A tyrosine sits amid leucines and isoleucines on the helical binding face of the CZB domain-containing protein from Campylobacter hyointestinalis, with charged side chains around the edges. The binder is a 68-residue, three-helix miniprotein. All structures and outcomes described here are computed predictions, untested at the bench.

Target sequence: MIATDIFVSLAKLDHVIFKIIGYGHVLTKDYESMGDHLSCRLGKWYAGAGKEAFGTTPQYSKLIEPHKHVHESINKAIELSKNHSSNDKVLEQFNKAEEESSKLFNIFNEMVEAKTCSMG

Starting binder: MDEEKVRTAVRNAGRFLSFNRRLREILSRRGDDDDDDDDREEALEILAEFRDSDDYKEAYEVASSVLS

Structure prediction before any mutation:
């Protein structure tokens, strides 16, 4: 129980930091792409311990798309900025990243709540 | 893993959201003529504050220990 809510909180923190760094790449004109969703801590957990612990839950299957979209939207924003696309297109990608991040975090909250209820 | 360090880093996550918000605000207000060195310099200052914060260093160390 505590380990699950701790990991969820760390995954959320990782993706807040991921976004901060993404904004930084665009705003400071350091157009290095960032990693994909498979290489981060959440991606490794998803393929390993997370599958073992949560693989039969509906929340587990719901994680992949918003997680992938956060990484893709940030990397697309960097690419668009590097290629001198309009700021509106860049901002649209960051807005999508924020939206997908919110979905991801809500699914994490559901996952923790479902685990608590099944134990209780 | 040191659960107290993890809990502290998680508690401090709210402060990281302020860095996210501040950087997003810069992006939201800049235009297509966005080679304004003032916006870049403001972003560099925010990122330096974030990177040099004890909260970031602790969060990074906690994240590394969980993966090892």
């Amino acid at each position: 129980m505590i380990a699950t809510d701790i990991f969820v909180s760390l995954a959320k923190l990782d993706h807040v930091i991921f976004k901060i760094i993404g904004y930084g790449h665009v705003l400071t004109k350091d157009y290095e792409s960032m990693g994909d969703h498979l290489s981060c801590r959440l991606g490794k957990w998803y393929a390993g311990a997370g599958k073992e612990a949560f693989g039969t839950t509906p929340q587990y299957s719901k994680l992949i798309e918003p997680h992938k979209h956060v990484h893709e939207s940030i990397n697309k924003a960097i690419e668009l900025s590097k290629n001198h696309s309009s700021n509106d297109k860049v901002l649209e990608q960051f807005n999508k990243a924020e939206e997908e991040s919110s979905k991801l975090f809500n699914i994490f909250n559901e996952m923790v709540e479902a685990k608590t209820c099944s134990m209780g | 893993m040191d659960e107290e360090k993890v809990r502290t880093a998680v508690r401090n996550a709210g402060r990281f959201l302020s860095f996210n918000r501040r950087l997003r605000e810069i992006l939201s207000r800049r235009g297509d003529d966005d080679d304004d060195d003032d916006d870049r310099e403001e972003a560099l200052e925010i990122l330096a504050e974030f990177r040099d914060s004890d909260d970031y260093k602790e969060a990074y160390e906690v994240a590394s220990s969980v993966l090892s």

The first variant has phenylalanine in place of Tyr56 and leucine in place of Ala63, both in the binder's third helix. As a result, predicted affinity increases. Position 56 still rests on the target's Ile17, while position 63 trades a backbone hydrogen bond to the target's Arg41 for packing against its Leu10, Leu13 and Asp14. Better coverage of the leucines is a plausible cause, though neither mutation is tried alone. The pair becomes the running best.

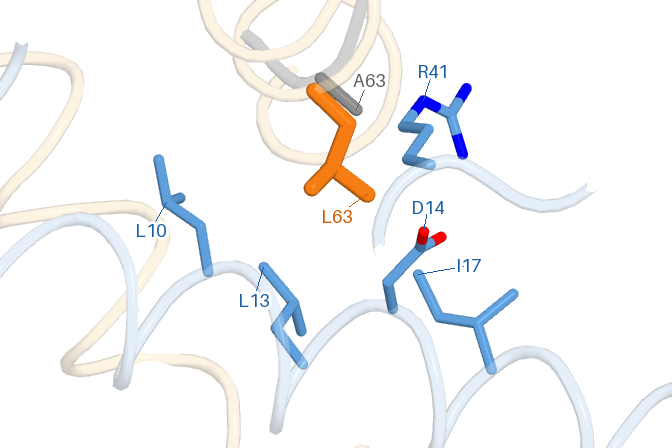
Leucine in place of Ala63, with the old side chain gray, the new one orange, and the target's Leu10, Leu13, Asp14, Ile17 and Arg41 blue. Throughout, dashed lines are the polar contacts of just the one model drawn; a bond that most other predictions lack is treated as absent in the text.

When glutamate in place of Asp36 is modeled in the binder's loop, the stability of the complex is about the same. The longer acid forms a salt bridge with the target's Lys29, but the binder's Asp34 loses a backbone hydrogen bond to that lysine. The two may cancel, and aspartate stays.

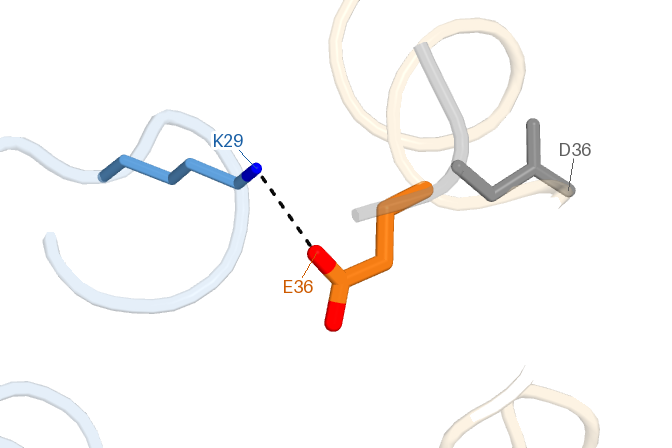
Glutamate in place of Asp36, beside the target's Lys29.

If lysine is put in place of Ile26 in the first helix, binding is expected to go down. Lysine still touches the target's Leu27, but a charged chain is probably a poorer partner for it, and the binder's Leu27 and Arg30 lose some packing. Isoleucine is retained.

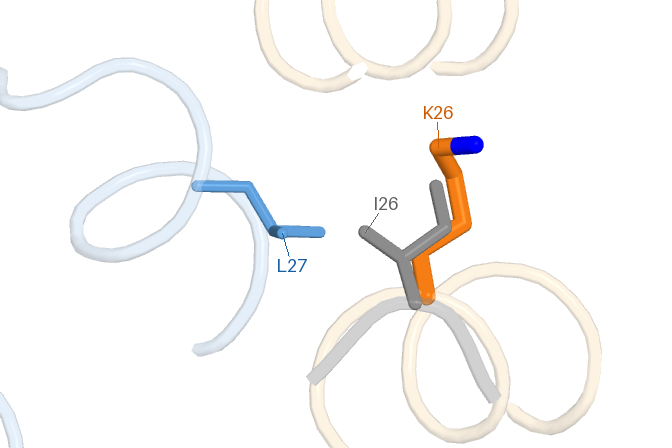
Lysine in place of Ile26, beside the target's Leu27.

With isoleucine in place of Phe50, proline in place of Val62 and valine in place of Leu63, predicted affinity holds. Position 50 loses the target's Ile17, position 62 leaves its Leu10, and Val63 only grazes its Ile17 and Ile21. New contacts from the binder's Phe16, Asn20 and Tyr60 may compensate. The running best is unchanged.

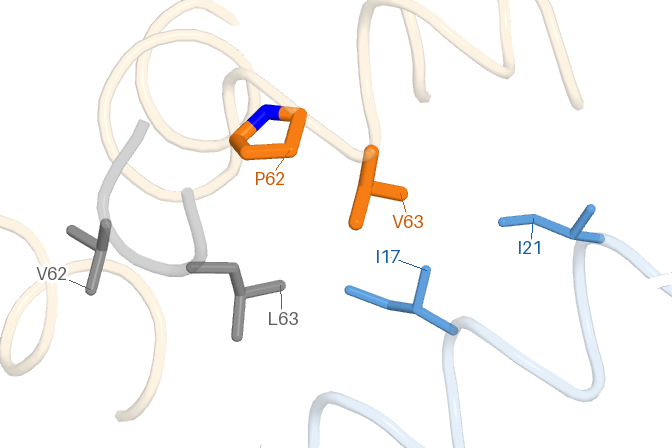
Valine in place of Leu63 and proline in place of Val62, with the old binder laid onto the new pose and the target's Ile17 and Ile21 drawn.

When asparagine in place of the binder's Leu27 is modeled, the complex is destabilized. Leucine nestles among the target's Tyr23, Leu27, Leu91 and Phe94, and its backbone forms a hydrogen bond to the target's Asn87. Asparagine keeps only the Leu27 and Phe94 contacts. A polar amide seems ill suited to this oily hollow, and leucine remains.

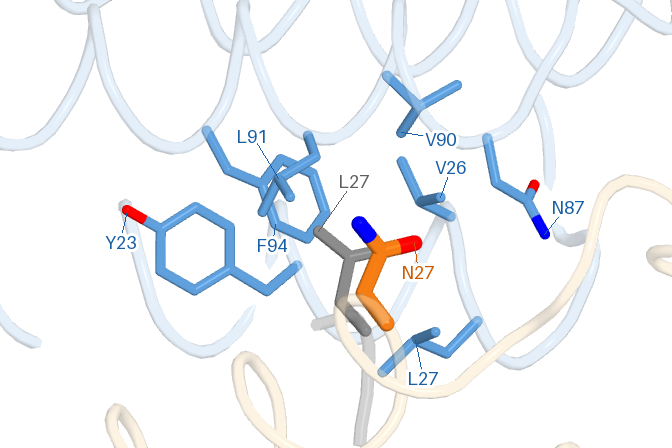
Asparagine in place of the binder's Leu27, among the target's Tyr23, Leu27, Asn87, Leu91 and Phe94.

If glutamate is put in place of Tyr60 in the third helix, binding is predicted to go up. The tyrosine has no lasting contact with the target, whereas glutamate forms a salt bridge with its Arg41, and the binder's Ser64 gains a hydrogen bond to the same arginine. Pairing this charge likely explains the gain, and Glu60 joins the running best.

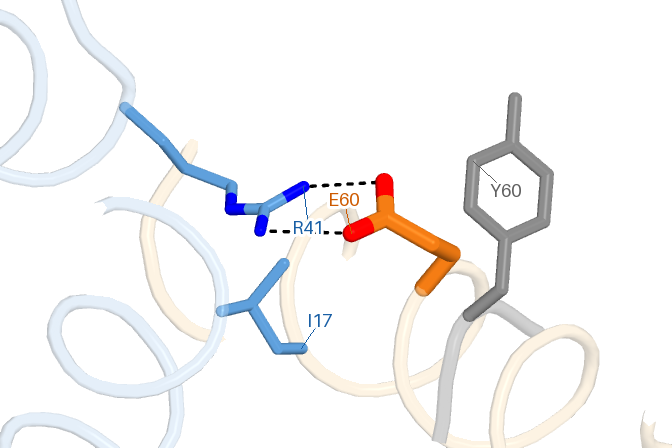
Glutamate in place of Tyr60, with the target's Ile17 and Arg41.

With tyrosine in place of Glu3, near the binder's amino terminus, computed affinity holds. Neither side chain engages the target steadily in these models, so the ring apparently has little to pack against. It is not adopted.

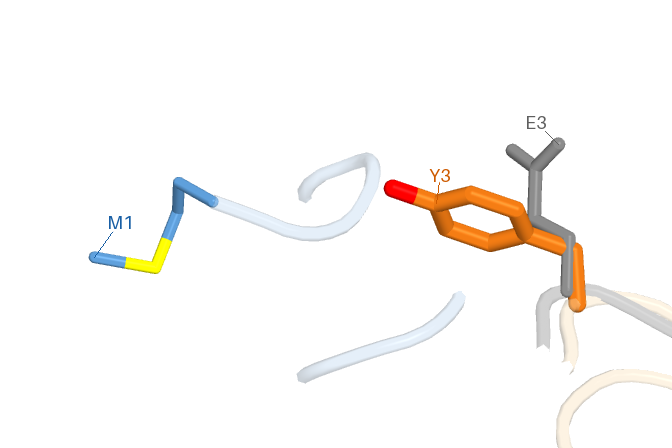
Tyrosine in place of Glu3, near the target's Met1.

When aspartate in place of Glu3 is modeled, the complex is essentially unaffected. The shorter acid also finds no steady partner, suggesting a tolerant position, and glutamate stays.

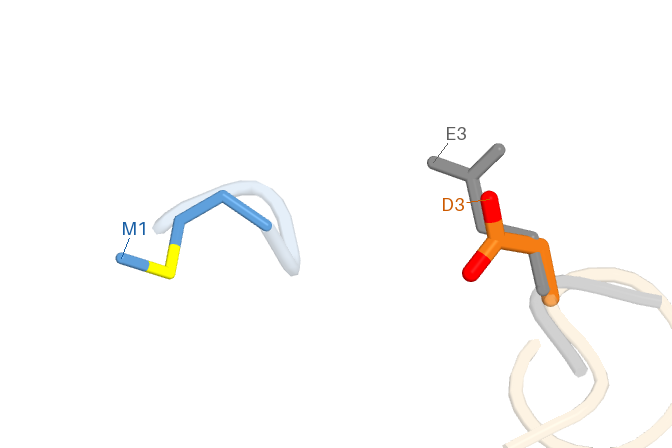
Aspartate in place of Glu3, near the target's Met1.

If asparagine is put in place of Arg7 in the first helix, binding is expected to stay flat. Arginine lies against the target's Ile6, which asparagine scarcely reaches. That peripheral contact seems to count for little, and the running best stands.

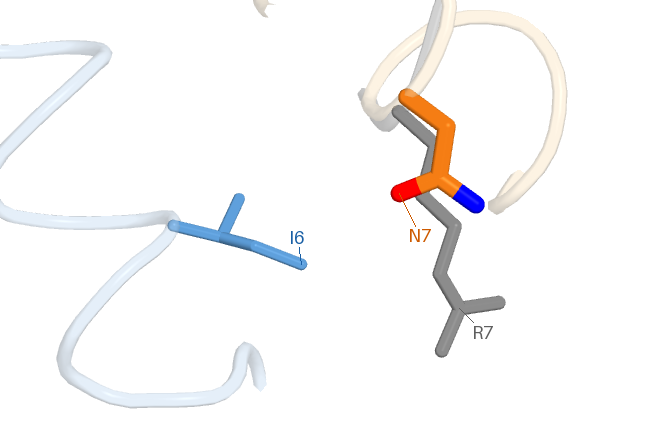
Asparagine in place of Arg7, beside the target's Ile6.

With alanine in place of Val10, a turn further along, predicted affinity holds. Valine's packing against the target's Ser9 and Leu10 disappears at no evident cost, suggesting a loose fit to begin with. Alanine is not carried forward.

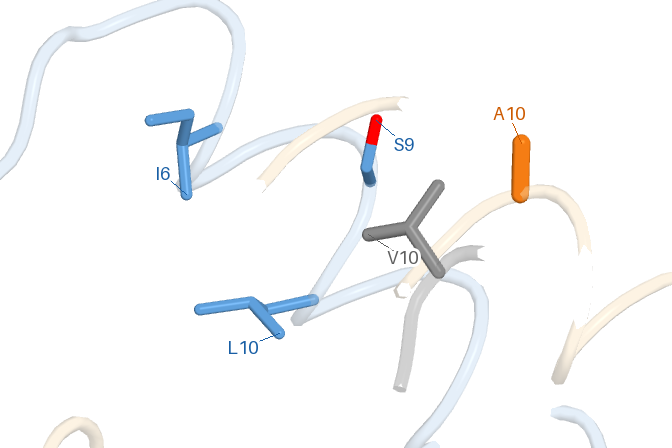
Alanine in place of Val10, facing the target's Ile6, Ser9 and Leu10.

When isoleucine in place of Val10 is modeled, the complex is stabilized. It touches the same Ser9 and Leu10, but its extra carbon may make the fit snugger. Along the helix, the binder's Glu3 and Ala13 now pack against the target's Ile6 and Leu13, respectively, and the binder's Arg7 forms a salt bridge with the target's Asp5. Ile10 enters the running best.

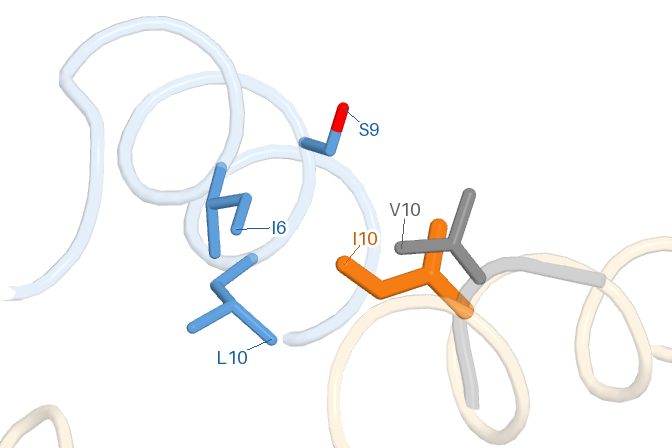
Isoleucine in place of Val10, facing the target's Ile6, Ser9 and Leu10.

If leucine is put in place of Phe16 and serine in place of Ala59, binding is predicted to stay flat. Leucine only brushes the target's Leu13 and Ile17, where the ring packed, while serine settles more closely against that Leu13. The aromatic ring appears dispensable, but the pair is not adopted.

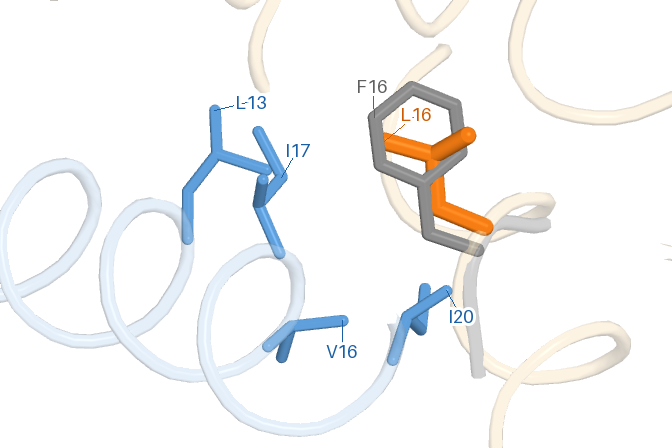
Leucine in place of Phe16, over the target's Leu13, Val16, Ile17 and Ile20.

As a result of arginine in place of Ala13, predicted affinity decreases sharply. Both residues touch the target's Leu13, but with arginine the binder's Glu3 and Arg7 lose the target's Ile6, and the salt bridge to its Asp5 breaks. A long, charged chain probably shifts the first helix out of its seat. Alanine stays.

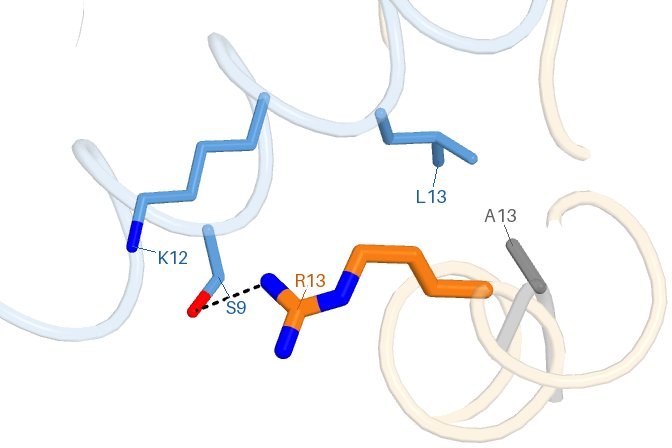
Arginine in place of Ala13, near the target's Ser9, Lys12 and Leu13.

When leucine in place of Phe16, methionine in place of Asn20 and alanine in place of Gly31 are modeled together, the complex is stabilized. Methionine keeps asparagine's contacts with the target's Ile20 and Tyr23 and adds its Lys19. Leu16 touches the target only lightly, and Ala31 in the loop has no steady contact. A flexible nonpolar chain at position 20 is an appealing explanation, but its share cannot be separated from the others. All three pass into the running best.

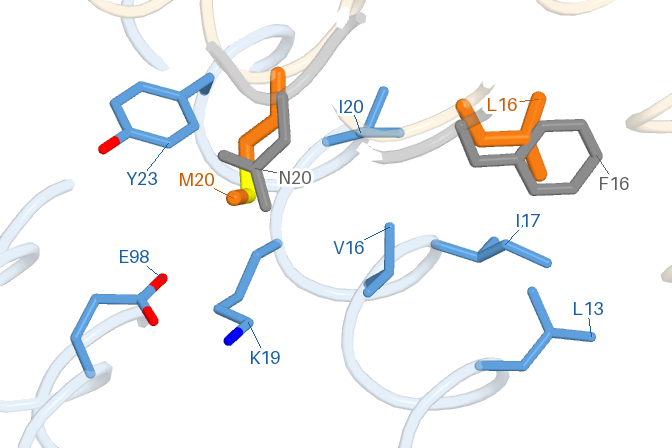
Methionine in place of Asn20 and leucine in place of Phe16, along the target's Leu13, Val16, Ile17, Lys19, Ile20 and Tyr23.

If glutamine is put in place of Arg7, leucine in place of Phe19 and leucine in place of Arg24, binding is expected to go down steeply. Position 7 loses its salt bridge to the target's Asp5, and position 19 remains marginal. Leu24 packs against the target's Tyr23 and Glu98 but cannot make arginine's hydrogen bonds to its Tyr23 and Asn95. The lost polar pairings may be responsible, though no single mutation can be blamed. None is kept.

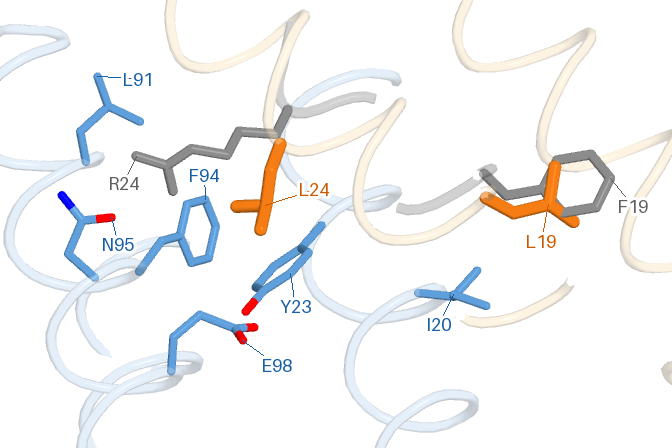
Leucines in place of Arg24 and Phe19, near the target's Ile20, Tyr23, Asn95 and Glu98.

With arginine in place of Ala13 and serine in place of Ala59, predicted affinity decreases. Serine preserves the contact with the target's Leu13, while arginine spreads onto its Lys12 and Val16, close to a like charge. The binder's Arg7 again loses the target's Asp5, consistent with crowding at position 13. Both alanines remain.

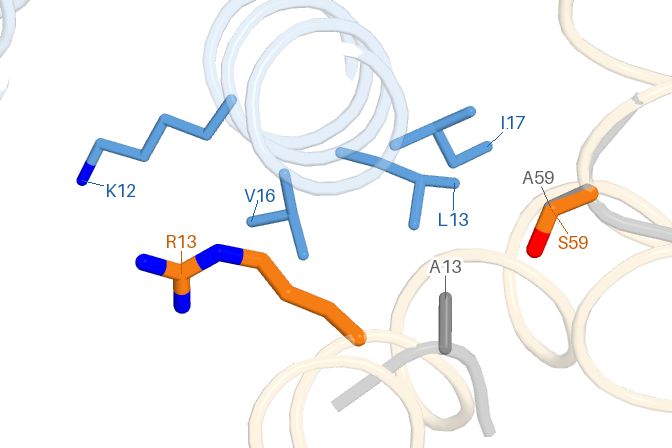
Arginine in place of Ala13 and serine in place of Ala59, with the target's Lys12, Leu13, Val16 and Ile17.

When tyrosine in place of Leu47 is modeled in the second helix, the complex is destabilized. Leucine lies over the target's Gly24. The ring also reaches its Ile21, but the binder's Val6, Ala13 and Arg40 each lose packing. The extra bulk may tilt the binder, and leucine is retained.

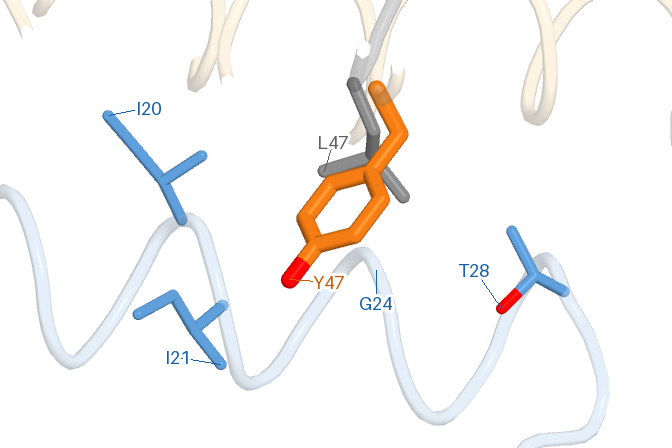
Tyrosine in place of Leu47, over the target's Ile20, Ile21, Gly24 and Thr28.

If tyrosine is put in place of Leu47 and phenylalanine in place of Leu67, binding is predicted to go down. Phe67 keeps the target's Leu10, Arg41 and Trp45 and exchanges its Asp14 for its Phe7 and Ala11. The binder's Val6 and Ala13 again lose contacts. Tyr47 is unfavorable alone, so this shows only that Phe67 does not rescue it. The running best stands.

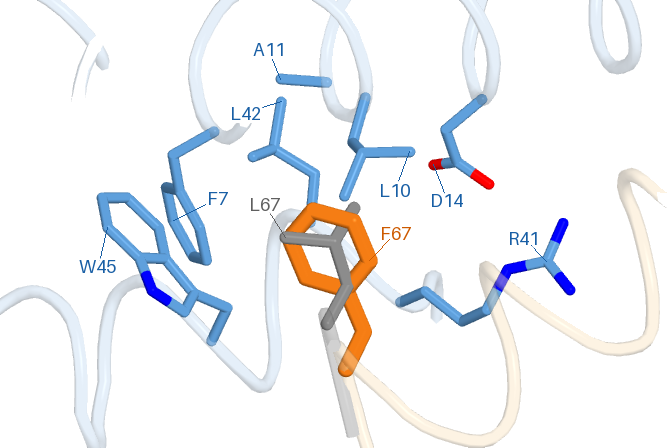
Phenylalanine in place of Leu67, among the target's Phe7, Leu10, Ala11, Asp14, Arg41 and Trp45.

As a result of tyrosine in place of the binder's Leu27, computed affinity decreases. The ring reaches the target's Val26 but gives up its Tyr23 and Leu91, along with the backbone hydrogen bond to its Asn87. Together with the asparagine variant, this suggests a hollow that selects for leucine's shape as well as its nonpolar character. Leucine stays.

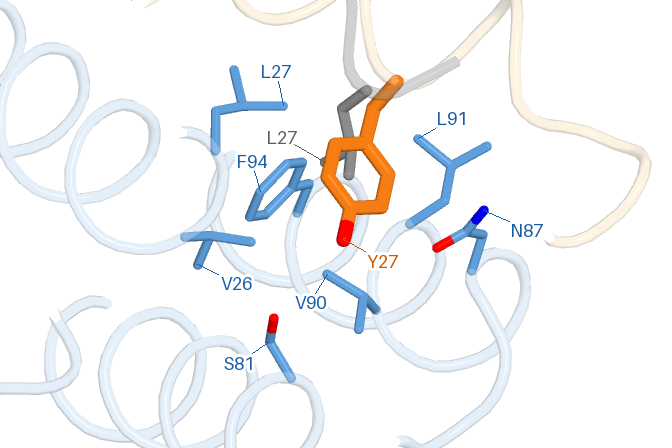
Tyrosine in place of the binder's Leu27, among the target's Val26, Leu27, Asn87, Val90, Leu91 and Phe94.

The best design overall carries Ile10, Leu16, Met20, Ala31, Phe56, Glu60 and Leu63. It is predicted to bind far better than the starting design, with a confidently modeled interface.

Final binder: MDEEKVRTAIRNAGRLLSFMRRLREILSRRADDDDDDDDREEALEILAEFRDSDDFKEAEEVLSSVLS

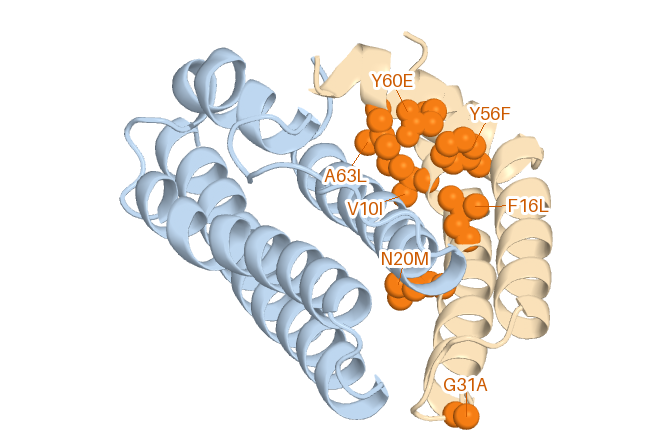
The final complex, with the target pale blue, the binder pale orange and the side chains that differ from the start shown as orange spheres.

The predictions favor close-fitting aliphatic side chains along this target's hydrophobic face. The binder's Leu27 fills the hollow beside the target's Tyr23, Leu91 and Phe94, with Ile26 alongside and Leu47 over the target's Gly24. Isoleucine at binder position 10 and a small residue at 13 suit the stretch from the target's Ser9 to Leu13. The binder's Met20, Phe56 and Leu63 extend the nonpolar cover, although each is favored only as part of a group.

At the edges, the models favor an acid at binder position 60 to meet the target's Arg41. They also support, less directly, keeping the binder's Arg24 and Arg7 to pair with the target's Asn95 and Asp5, respectively. Binder positions 3 and 36 appear tolerant. The substitutions to avoid are arginine at 13, lysine at 26, asparagine or tyrosine at 27, and tyrosine at 47, where added polarity or bulk appears to cost more than any new contact returns.